# Fitting a nanobody to an exposed strand and its flanking loops on ribosome-binding factor A

This site on ribosome-binding factor A poses a mixed chemical problem. A methionine and a phenylalanine offer a small hydrophobic patch, but around them lie polar loops, exposed backbone and charged helices. A binder has to cover the patch while compensating the nearby polar groups for the water they lose.

The target sequence is: MARYRLGRINEEVKKEISNIIRDDIHDPRLTGMVSVTRVEVTNDLRYAKVFISIFGSDESKTETLEALKSSAGFIRREVGHRVKLRYTPEILLELDESIEHGMHINDLLSNLKEKKRNDNR

The starting nanobody is: EVQLVESGGGLVQPGGSLRLSCAASGFTIEDYWMGWFRQAPGQEREFVALIMPGSSSTDYSDSAKGRFTISRDNAKNTVYLQMNSLKPEDTGVYFCAAKLGGGTGRGRPAEIYWGQGTQVTVSS

The two are predicted to dock like this:
């Protein structure tokens, strides 16, 4: 009897979501380069946390994140078709800022879009 | 086998120019997101420039806009970064990156491939 261990489920979902984002999302706001870095499916299969890195200008990152969020229902549906799970998890997108950003604290953006007080930190 | 080989780095004075090259083998760059990233000592790798698959659309970091130009030559399977008005802050190892675009390579992992980097040093 073949059993999907949670680790194998995570990798299969990661692979398919990566392919869906590359091939099947046609939203013109997808202007940044996206990497799916990790997927964590809950034990009850209700949720899949999908960790992503987006490369590009701040504008491209914002547009790309909006495109991915608006496509979450489509991504979930395609995962259900491509990964044969008993229940298709809801997709929760998470930015993976911890990998490469010493200055990735969200306070940087919220403080001063129009003032250059803290741009040089 | 997929390979990205950067070249063209070196020592240059502030205000100078360099042209970096990234020669790709094992794939056709036209179908890929191609980009340049850099890493200064003690810092994270940061985005510099990106060119979209199948088009001439480009994107730049704030620090690169107006000074750097990414381009590609599909016949030579090579991506370039023309860097003008260089500043000491531009010092670092510059990496080429590639990620497969849509409509090609079905069933293949959507991984980012990285080169080994070329050193750029801007100092007086």

Every structure and binding outcome here comes from computation, with nothing measured. Numbering is sequential along each chain and follows no antibody scheme, and residues belong to the nanobody unless marked as the target's. Each round is compared with the reference, the best design up to that point.

In the starting model, Trp33, Phe37, Leu50 and Lys99 gather around target Met33, while Phe37 and Ile112 meet target Phe55. Asp59 hydrogen-bonds to target Ser57 and Ser60, and CDR3 reaches toward target Arg22 and Asp23.

## Round 1: Trp33→Tyr

Trp33→Tyr in CDR1 is a large predicted loss. The indole lies across target Thr31, Gly32 and Met33, whereas the tyrosine variant has no reliable placement on the target. A phenol may fit this stretch poorly, although the substitution looks conservative.

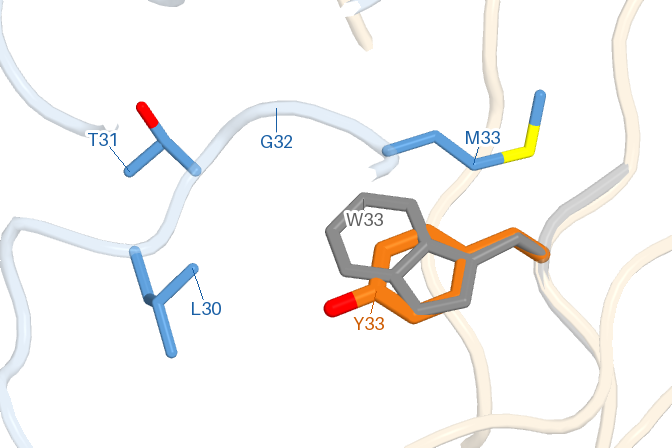
Trp33→Tyr beside target Leu30 to Met33, with the old side chain gray, the new one orange and target residues blue. In every panel, a dashed line is a polar contact in that particular model; the discussion ignores those that don't recur across predictions.

## Round 2: Gly103→Asn

With Gly103→Asn in CDR3, computed binding goes down sharply. The glycine backbone hydrogen-bonds to target Asp23, and the variant yields no convincing complex. Asparagine could crowd the loop or restrict a conformation that glycine adopts easily.

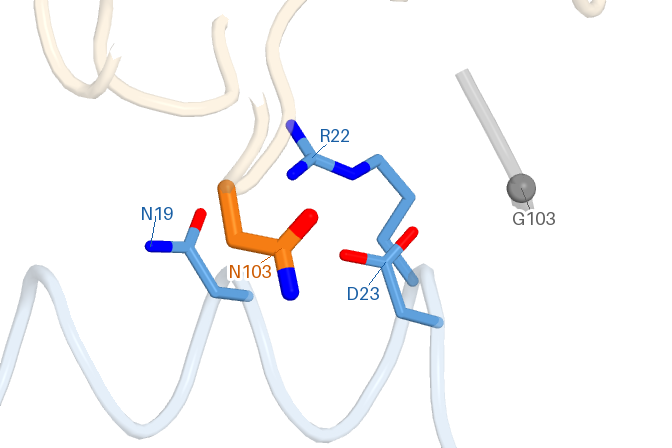
Gly103→Asn, overlaid on the reference pose near target Asn19, Arg22 and Asp23.

## Round 3: Met52→Lys and Lys99→Gln

Met52→Lys in CDR2 and Lys99→Gln in CDR3 give a predicted gain, and both are carried forward. Met52 only grazes target Leu30, but lysine donates a hydrogen bond to its backbone. Gln99 keeps the contact with target Met33 and bonds to the backbone of target Val34, which Lys99 simply rests against.

The nanobody shifts, bringing Leu50 against target Gly32 and Ile112 against target Met33, and giving up the bond from Gly103 to target Asp23. Satisfying exposed backbone plausibly explains the gain, though the two mutations cannot be credited separately.

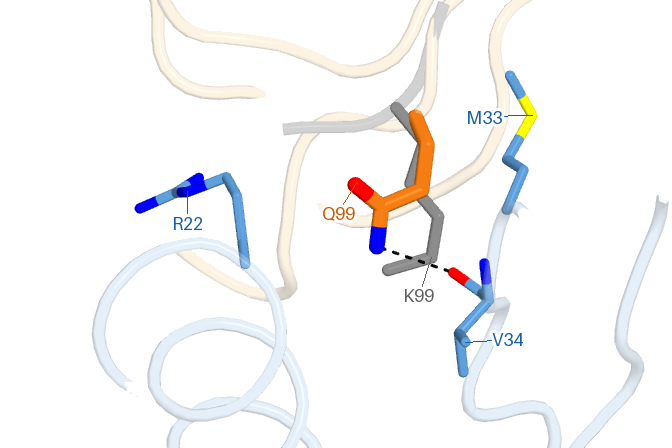
Lys99→Gln with target Arg22, Met33 and Val34, the earlier nanobody overlaid on the new pose.

## Round 4: Trp33→Pro, Ser57→Arg, Gln99→Leu and Arg108→Leu

The variant with Trp33→Pro, Ser57→Arg, Gln99→Leu and Arg108→Leu ranks lower. In a shifted pose, Pro33 retains only a trace of contact with target Met33, where tryptophan spans target Leu30 to Met33. Leu99 lies against target Arg22 and Met33, but its side chain cannot hydrogen-bond to target Val34. Arg57 and Leu108 make only glancing contacts, which seem too little to compensate.

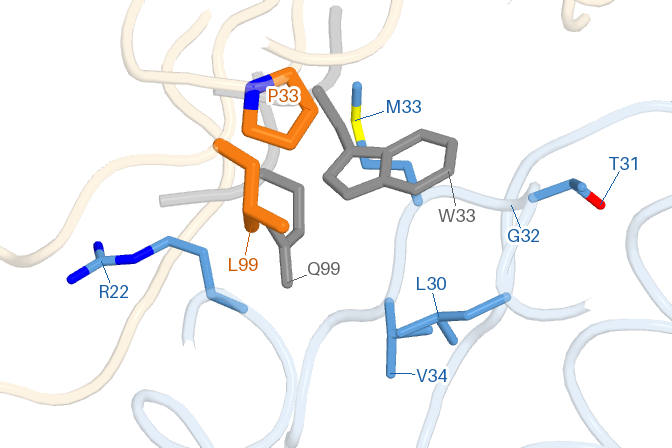
Gln99→Leu and Trp33→Pro with target Arg22 and Leu30 to Val34.

## Round 5: Ile29→Val and Gly102→Arg

Together, Ile29→Val and Gly102→Arg are expected to hurt. Position 29 in CDR1 makes no lasting contact with either side chain. Gly102 skims target Asn19, and arginine adds only a faint touch on target Asp23, with no steady salt bridge. The pose moves and Leu50 leaves target Gly32, which may account for some of the cost.

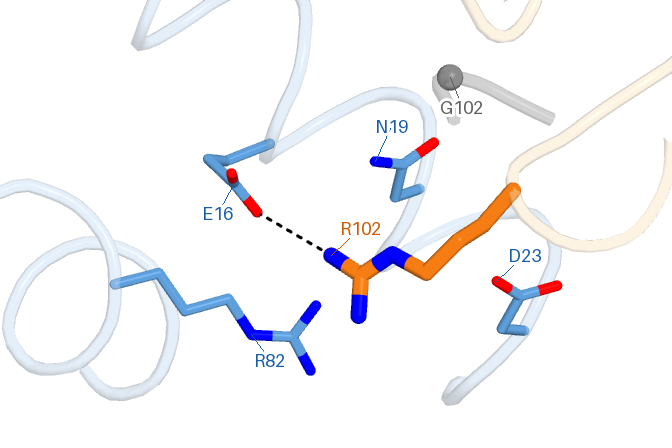
Gly102→Arg near target Glu16, Asn19, Asp23 and Arg82.

## Round 6: Lys52→Met, Gln99→Lys, Thr104→Tyr and Arg106→Ser

Lys52→Met, Gln99→Lys, Thr104→Tyr and Arg106→Ser make a far poorer predicted binder, with no dependable pose. The first two undo round 3, removing the side chains that bond to the backbone of target Leu30 and Val34. Thr104 and Arg106 have no steady partners on the target, so the contacts cannot tell us what replacing them does.

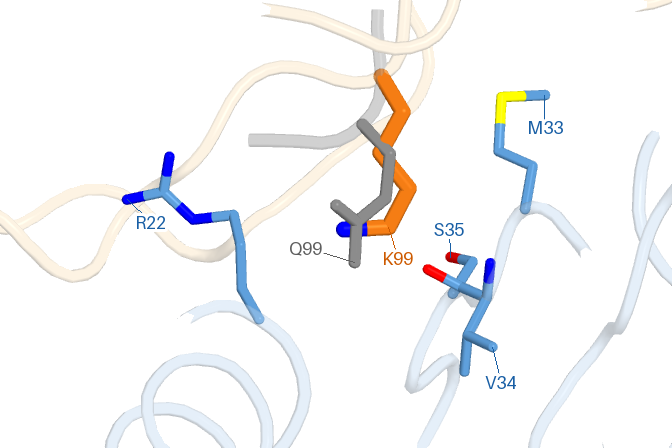
Gln99→Lys beside target Arg22, Met33, Val34 and Ser35.

## Round 7: Asp59→His

Asp59→His in CDR2 ranks far lower. Aspartate hydrogen-bonds to the backbone of target Ser57 and to the side chains of target Ser57 and Ser60, and with histidine the model finds no trustworthy arrangement. A compact carboxylate suits such a cluster of donors, and an imidazole probably cannot reproduce its geometry.

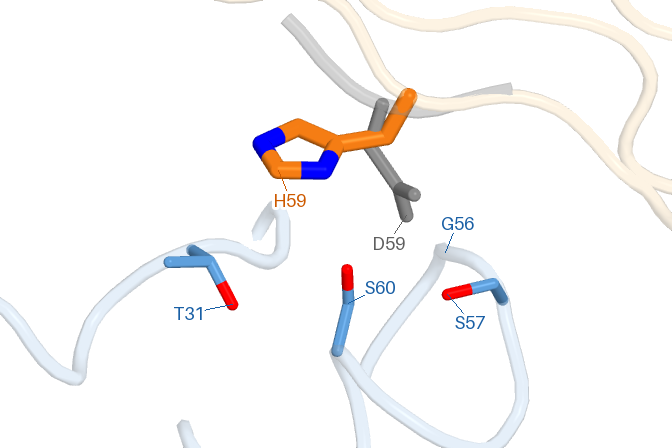
Asp59→His with target Thr31, Gly56, Ser57 and Ser60.

## Round 8: Glu111→Ser

Computed binding goes up with Glu111→Ser, and this variant becomes the reference. The CDR3 glutamate has no stable contact, while serine settles against target Ser35 and hydrogen-bonds to the backbone of target Val36. As the pose adjusts, Phe37 gains contact with target Met33 and Ile112 loses target Phe55. A small neutral residue probably approaches the strand more easily than a long, well-hydrated acid.

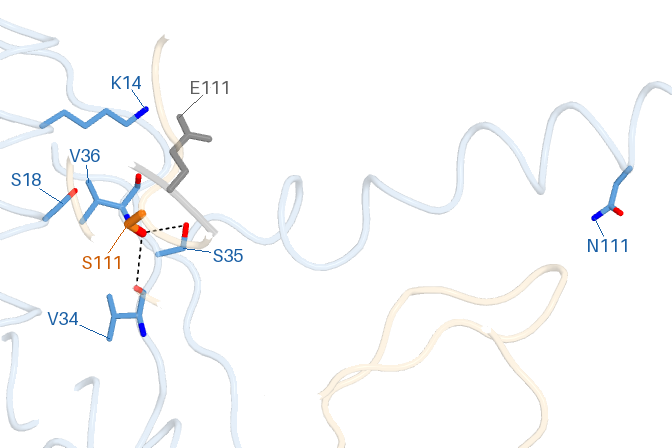
Glu111→Ser near target Lys14, Ser18 and Val34 to Val36.

## Round 9: Lys52→Tyr, Asp59→Gln and Leu100→Thr

Combining Lys52→Tyr, Asp59→Gln and Leu100→Thr brings a large predicted loss and no well-defined complex. In the reference, Lys52 now only brushes target Leu30, and Leu100 bonds to target Arg22 through its own backbone. Given round 7, I suspect the loss of the carboxylate facing target Ser57 and Ser60, but the other mutations may contribute.

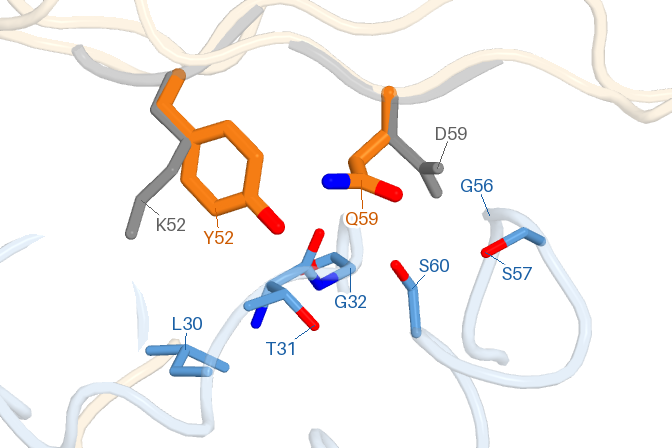
Asp59→Gln and Lys52→Tyr with target Leu30 to Gly32, Ser57 and Ser60.

## Round 10: Gly102→Thr and Ala110→Asp

The CDR3 pair Gly102→Thr and Ala110→Asp makes a poorer predicted binder. Position 102 trades its backbone hydrogen bond to target Asn19 for packing against target Lys15 and Ser18. Asp110 just reaches target Ser35 and Thr37, where alanine has no steady contact, and Ser111 loses its packing against target Ser35. The new contacts apparently fail to repay those lost.

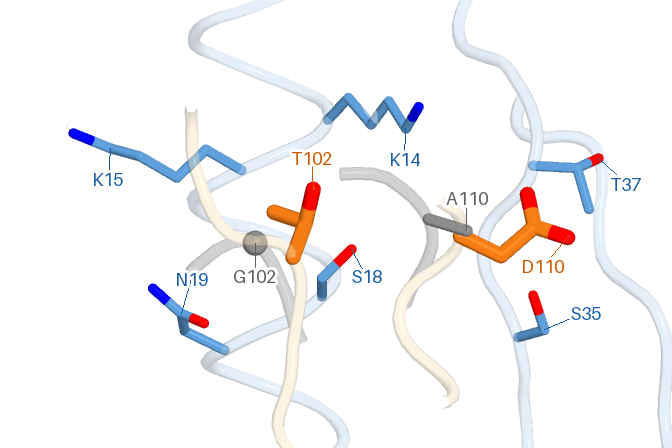
Gly102→Thr and Ala110→Asp with target Lys15, Ser18, Asn19, Ser35 and Thr37.

## Round 11: Trp33→Phe and Lys52→Ile

Trp33→Phe with Lys52→Ile is expected to hurt badly, and the variant cannot be placed with confidence. Both positions face the target stretch from Leu30 to Met33. Phenylalanine may share tyrosine's poor fit, and an isoleucine side chain offers the backbone there no hydrogen bond, but the effects are not separable.

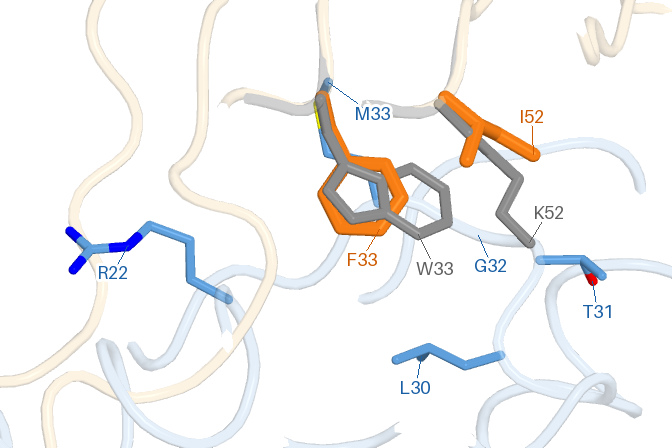
Trp33→Phe and Lys52→Ile, overlaid on the reference pose by target Arg22 and Leu30 to Met33.

## Round 12: Leu50→Thr, Asp59→Ala, Gly102→His and Ile112→Leu

After Leu50→Thr, Asp59→Ala, Gly102→His and Ile112→Leu, computed binding goes down steeply and no reliable pose remains. In the reference, Leu50 covers target Gly32, Gly102 bonds to target Asn19, and Ile112 contacts target Met33 and Ser35. Alanine cannot make the side-chain hydrogen bonds of Asp59, a likely cost, though too much changes to assign blame.

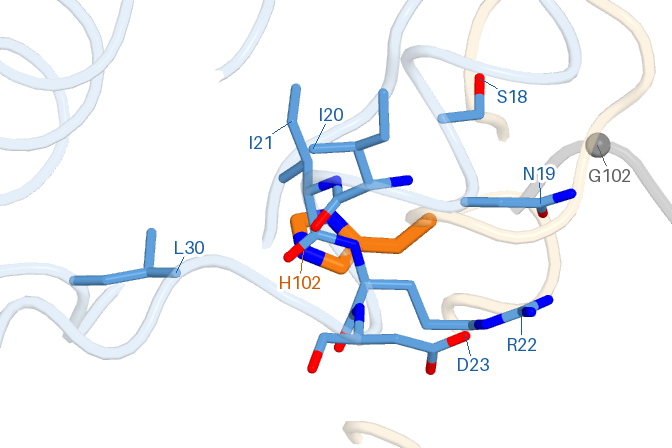
Gly102→His, overlaid on the reference pose near target Ser18 to Asp23.

## Round 13: Asp59→Ala, Leu100→Arg and Gly101→Pro

A design carrying Asp59→Ala, Leu100→Arg and Gly101→Pro ranks far lower, with no credible docking. The carboxylate is again missing. Arginine also brings positive charge to a position whose backbone bonds to target Arg22, and proline stiffens the loop where Gly101 skirts target Ser18, Asn19 and Arg22. Any of these could contribute.

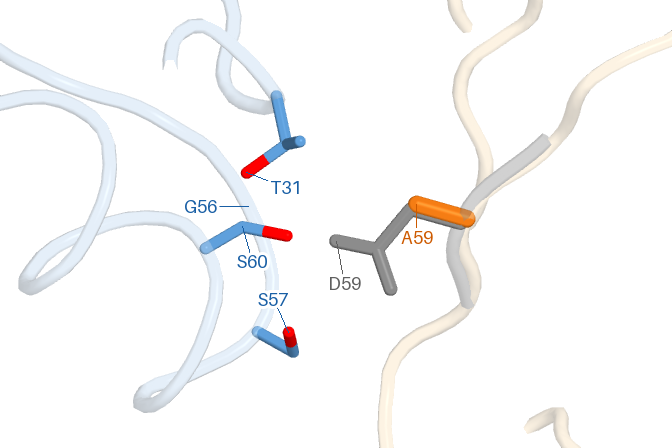
Asp59→Ala, overlaid on the reference pose by target Gly56, Ser57 and Ser60.

## Round 14: Trp33→Thr, Gly102→Thr and Ala110→Asp

Trp33→Thr, Gly102→Thr and Ala110→Asp produce a better predicted binder, and all three enter the reference. Round 10 tests the latter two on the same parent and loses, so Trp33→Thr makes the difference in this background.

Thr33 holds on to target Met33 but gives up the indole's contacts with target Leu30 to Gly32. Lys52 takes over that loop, bonding to the backbone of target Leu30 and Gly32 and lying along target Thr31. The smaller residue may leave lysine room that aromatic rings do not. Meanwhile, Thr102 exchanges the bond to target Asn19 for one to target Ser18 and leans on target Lys15, and Asp110 has no steady partner.

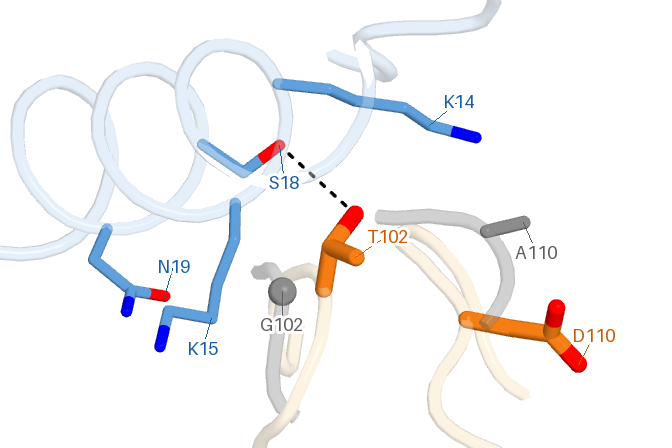
Gly102→Thr and Ala110→Asp with target Lys14, Lys15, Ser18 and Asn19.

## Round 15: Thr33→Val, Asp59→Tyr, Gln99→Tyr and Leu100→Tyr

Thr33→Val, Asp59→Tyr, Gln99→Tyr and Leu100→Tyr amount to a large predicted loss, leaving the pose unresolved. Bulky rings replace residues that hydrogen-bond to the target's serines, Val34 and Arg22, respectively, and probably disrupt that close polar fit. Valine is nearly threonine's shape, and its own effect beside target Met33 cannot be read here.

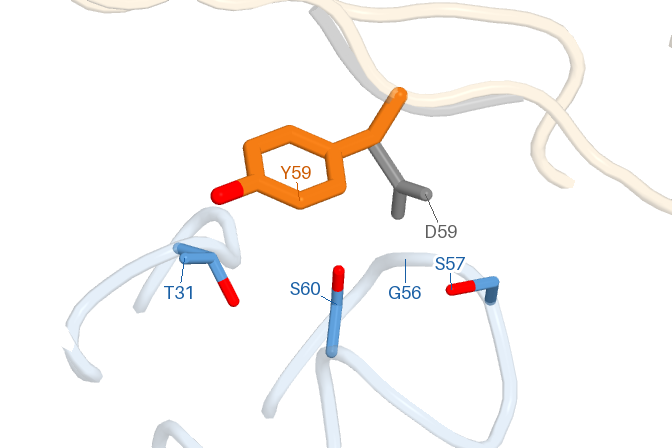
Asp59→Tyr, overlaid on the reference pose near target Thr31, Ser57 and Ser60.

## Round 16: Gly35→Pro

Gly35→Pro in CDR1 makes a much poorer predicted binder. Proline sits more fully against target Met33 than glycine does, but the nanobody moves. Phe37 loses target Met33, both Leu50 and Lys52 lose their hold on target Gly32, and Asp62 comes close to the like-charged target Asp58. One local contact seems to come at the expense of the surrounding fit.

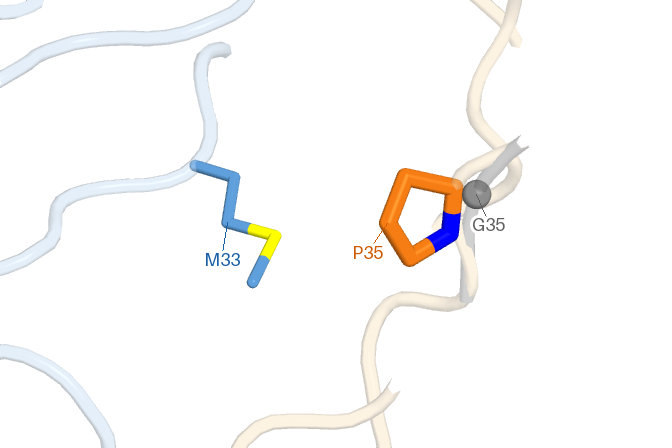
Gly35→Pro beside target Met33, the earlier nanobody overlaid on the new pose.

## Round 17: Ser57→Arg, Arg108→Tyr, Pro109→Val and Ile112→Leu

Ser57→Arg, Arg108→Tyr, Pro109→Val and Ile112→Leu are together expected to help, and all are kept. The first three positions have no steady contact beforehand. Now Arg57 rests on target Thr31 and Val109 grazes target Asn106, while Tyr108 stays unengaged. Leu112 preserves the contacts with target Met33 and Ser35.

The shifted pose brings Phe47 onto target Phe55, Thr102 onto target Lys14 and Asp110 onto target Thr37. It gives up the packing of Gln99 against target Met33 and the hydrogen bonds from Thr102 to target Ser18 and from Thr104 to target Arg22. Broader packing may outweigh those losses, but no single mutation can take the credit.

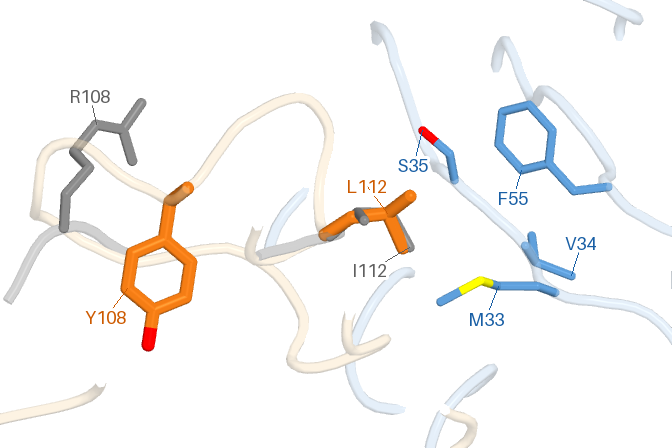
Ile112→Leu and Arg108→Tyr with target Met33, Val34, Ser35 and Phe55.

## The resulting design

The round 17 design is the best overall and ranks far higher than the start, with a confidently modelled interface. It carries Trp33→Thr, Met52→Lys, Ser57→Arg, Lys99→Gln, Gly102→Thr, Arg108→Tyr, Pro109→Val, Ala110→Asp, Glu111→Ser and Ile112→Leu.

Its sequence is: EVQLVESGGGLVQPGGSLRLSCAASGFTIEDYTMGWFRQAPGQEREFVALIKPGSSRTDYSDSAKGRFTISRDNAKNTVYLQMNSLKPEDTGVYFCAAQLGTGTGRGYVDSLYWGQGTQVTVSS

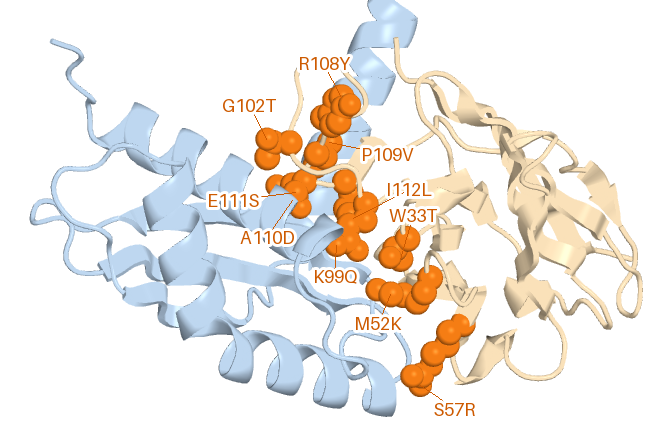
The whole complex, with the target pale blue, the nanobody pale orange and side chains that differ from the start as orange spheres.

## What this target wants from a binder

The predictions favor a hydrophobic center bordered by hydrogen bonds, many of them to target backbone. Phe37, Phe47, Leu50 and Leu112 supply aromatic and aliphatic cover for target Met33 and Phe55. Around them, the favored residues are a long donor, Lys52, for target Leu30 and Gly32, a neutral amide, Gln99, for target Val34, and a small polar residue, Ser111, for target Val36. Asp59 is the match for target Ser57 and Ser60, and every variant replacing it ranks far lower, although only histidine is tested alone.

Neighbors are best chosen together. Threonine at 33 is favored alongside Lys52, and Thr102, which meets the target helix at Lys14 and Lys15, joins a predicted gain only with Thr33 present. The predictions argue against tyrosine at 33, proline at 35 and asparagine at 103. Less directly, they disfavor hydrophobic or aromatic replacements at 52 and 99, and changes to Leu100, whose backbone holds target Arg22.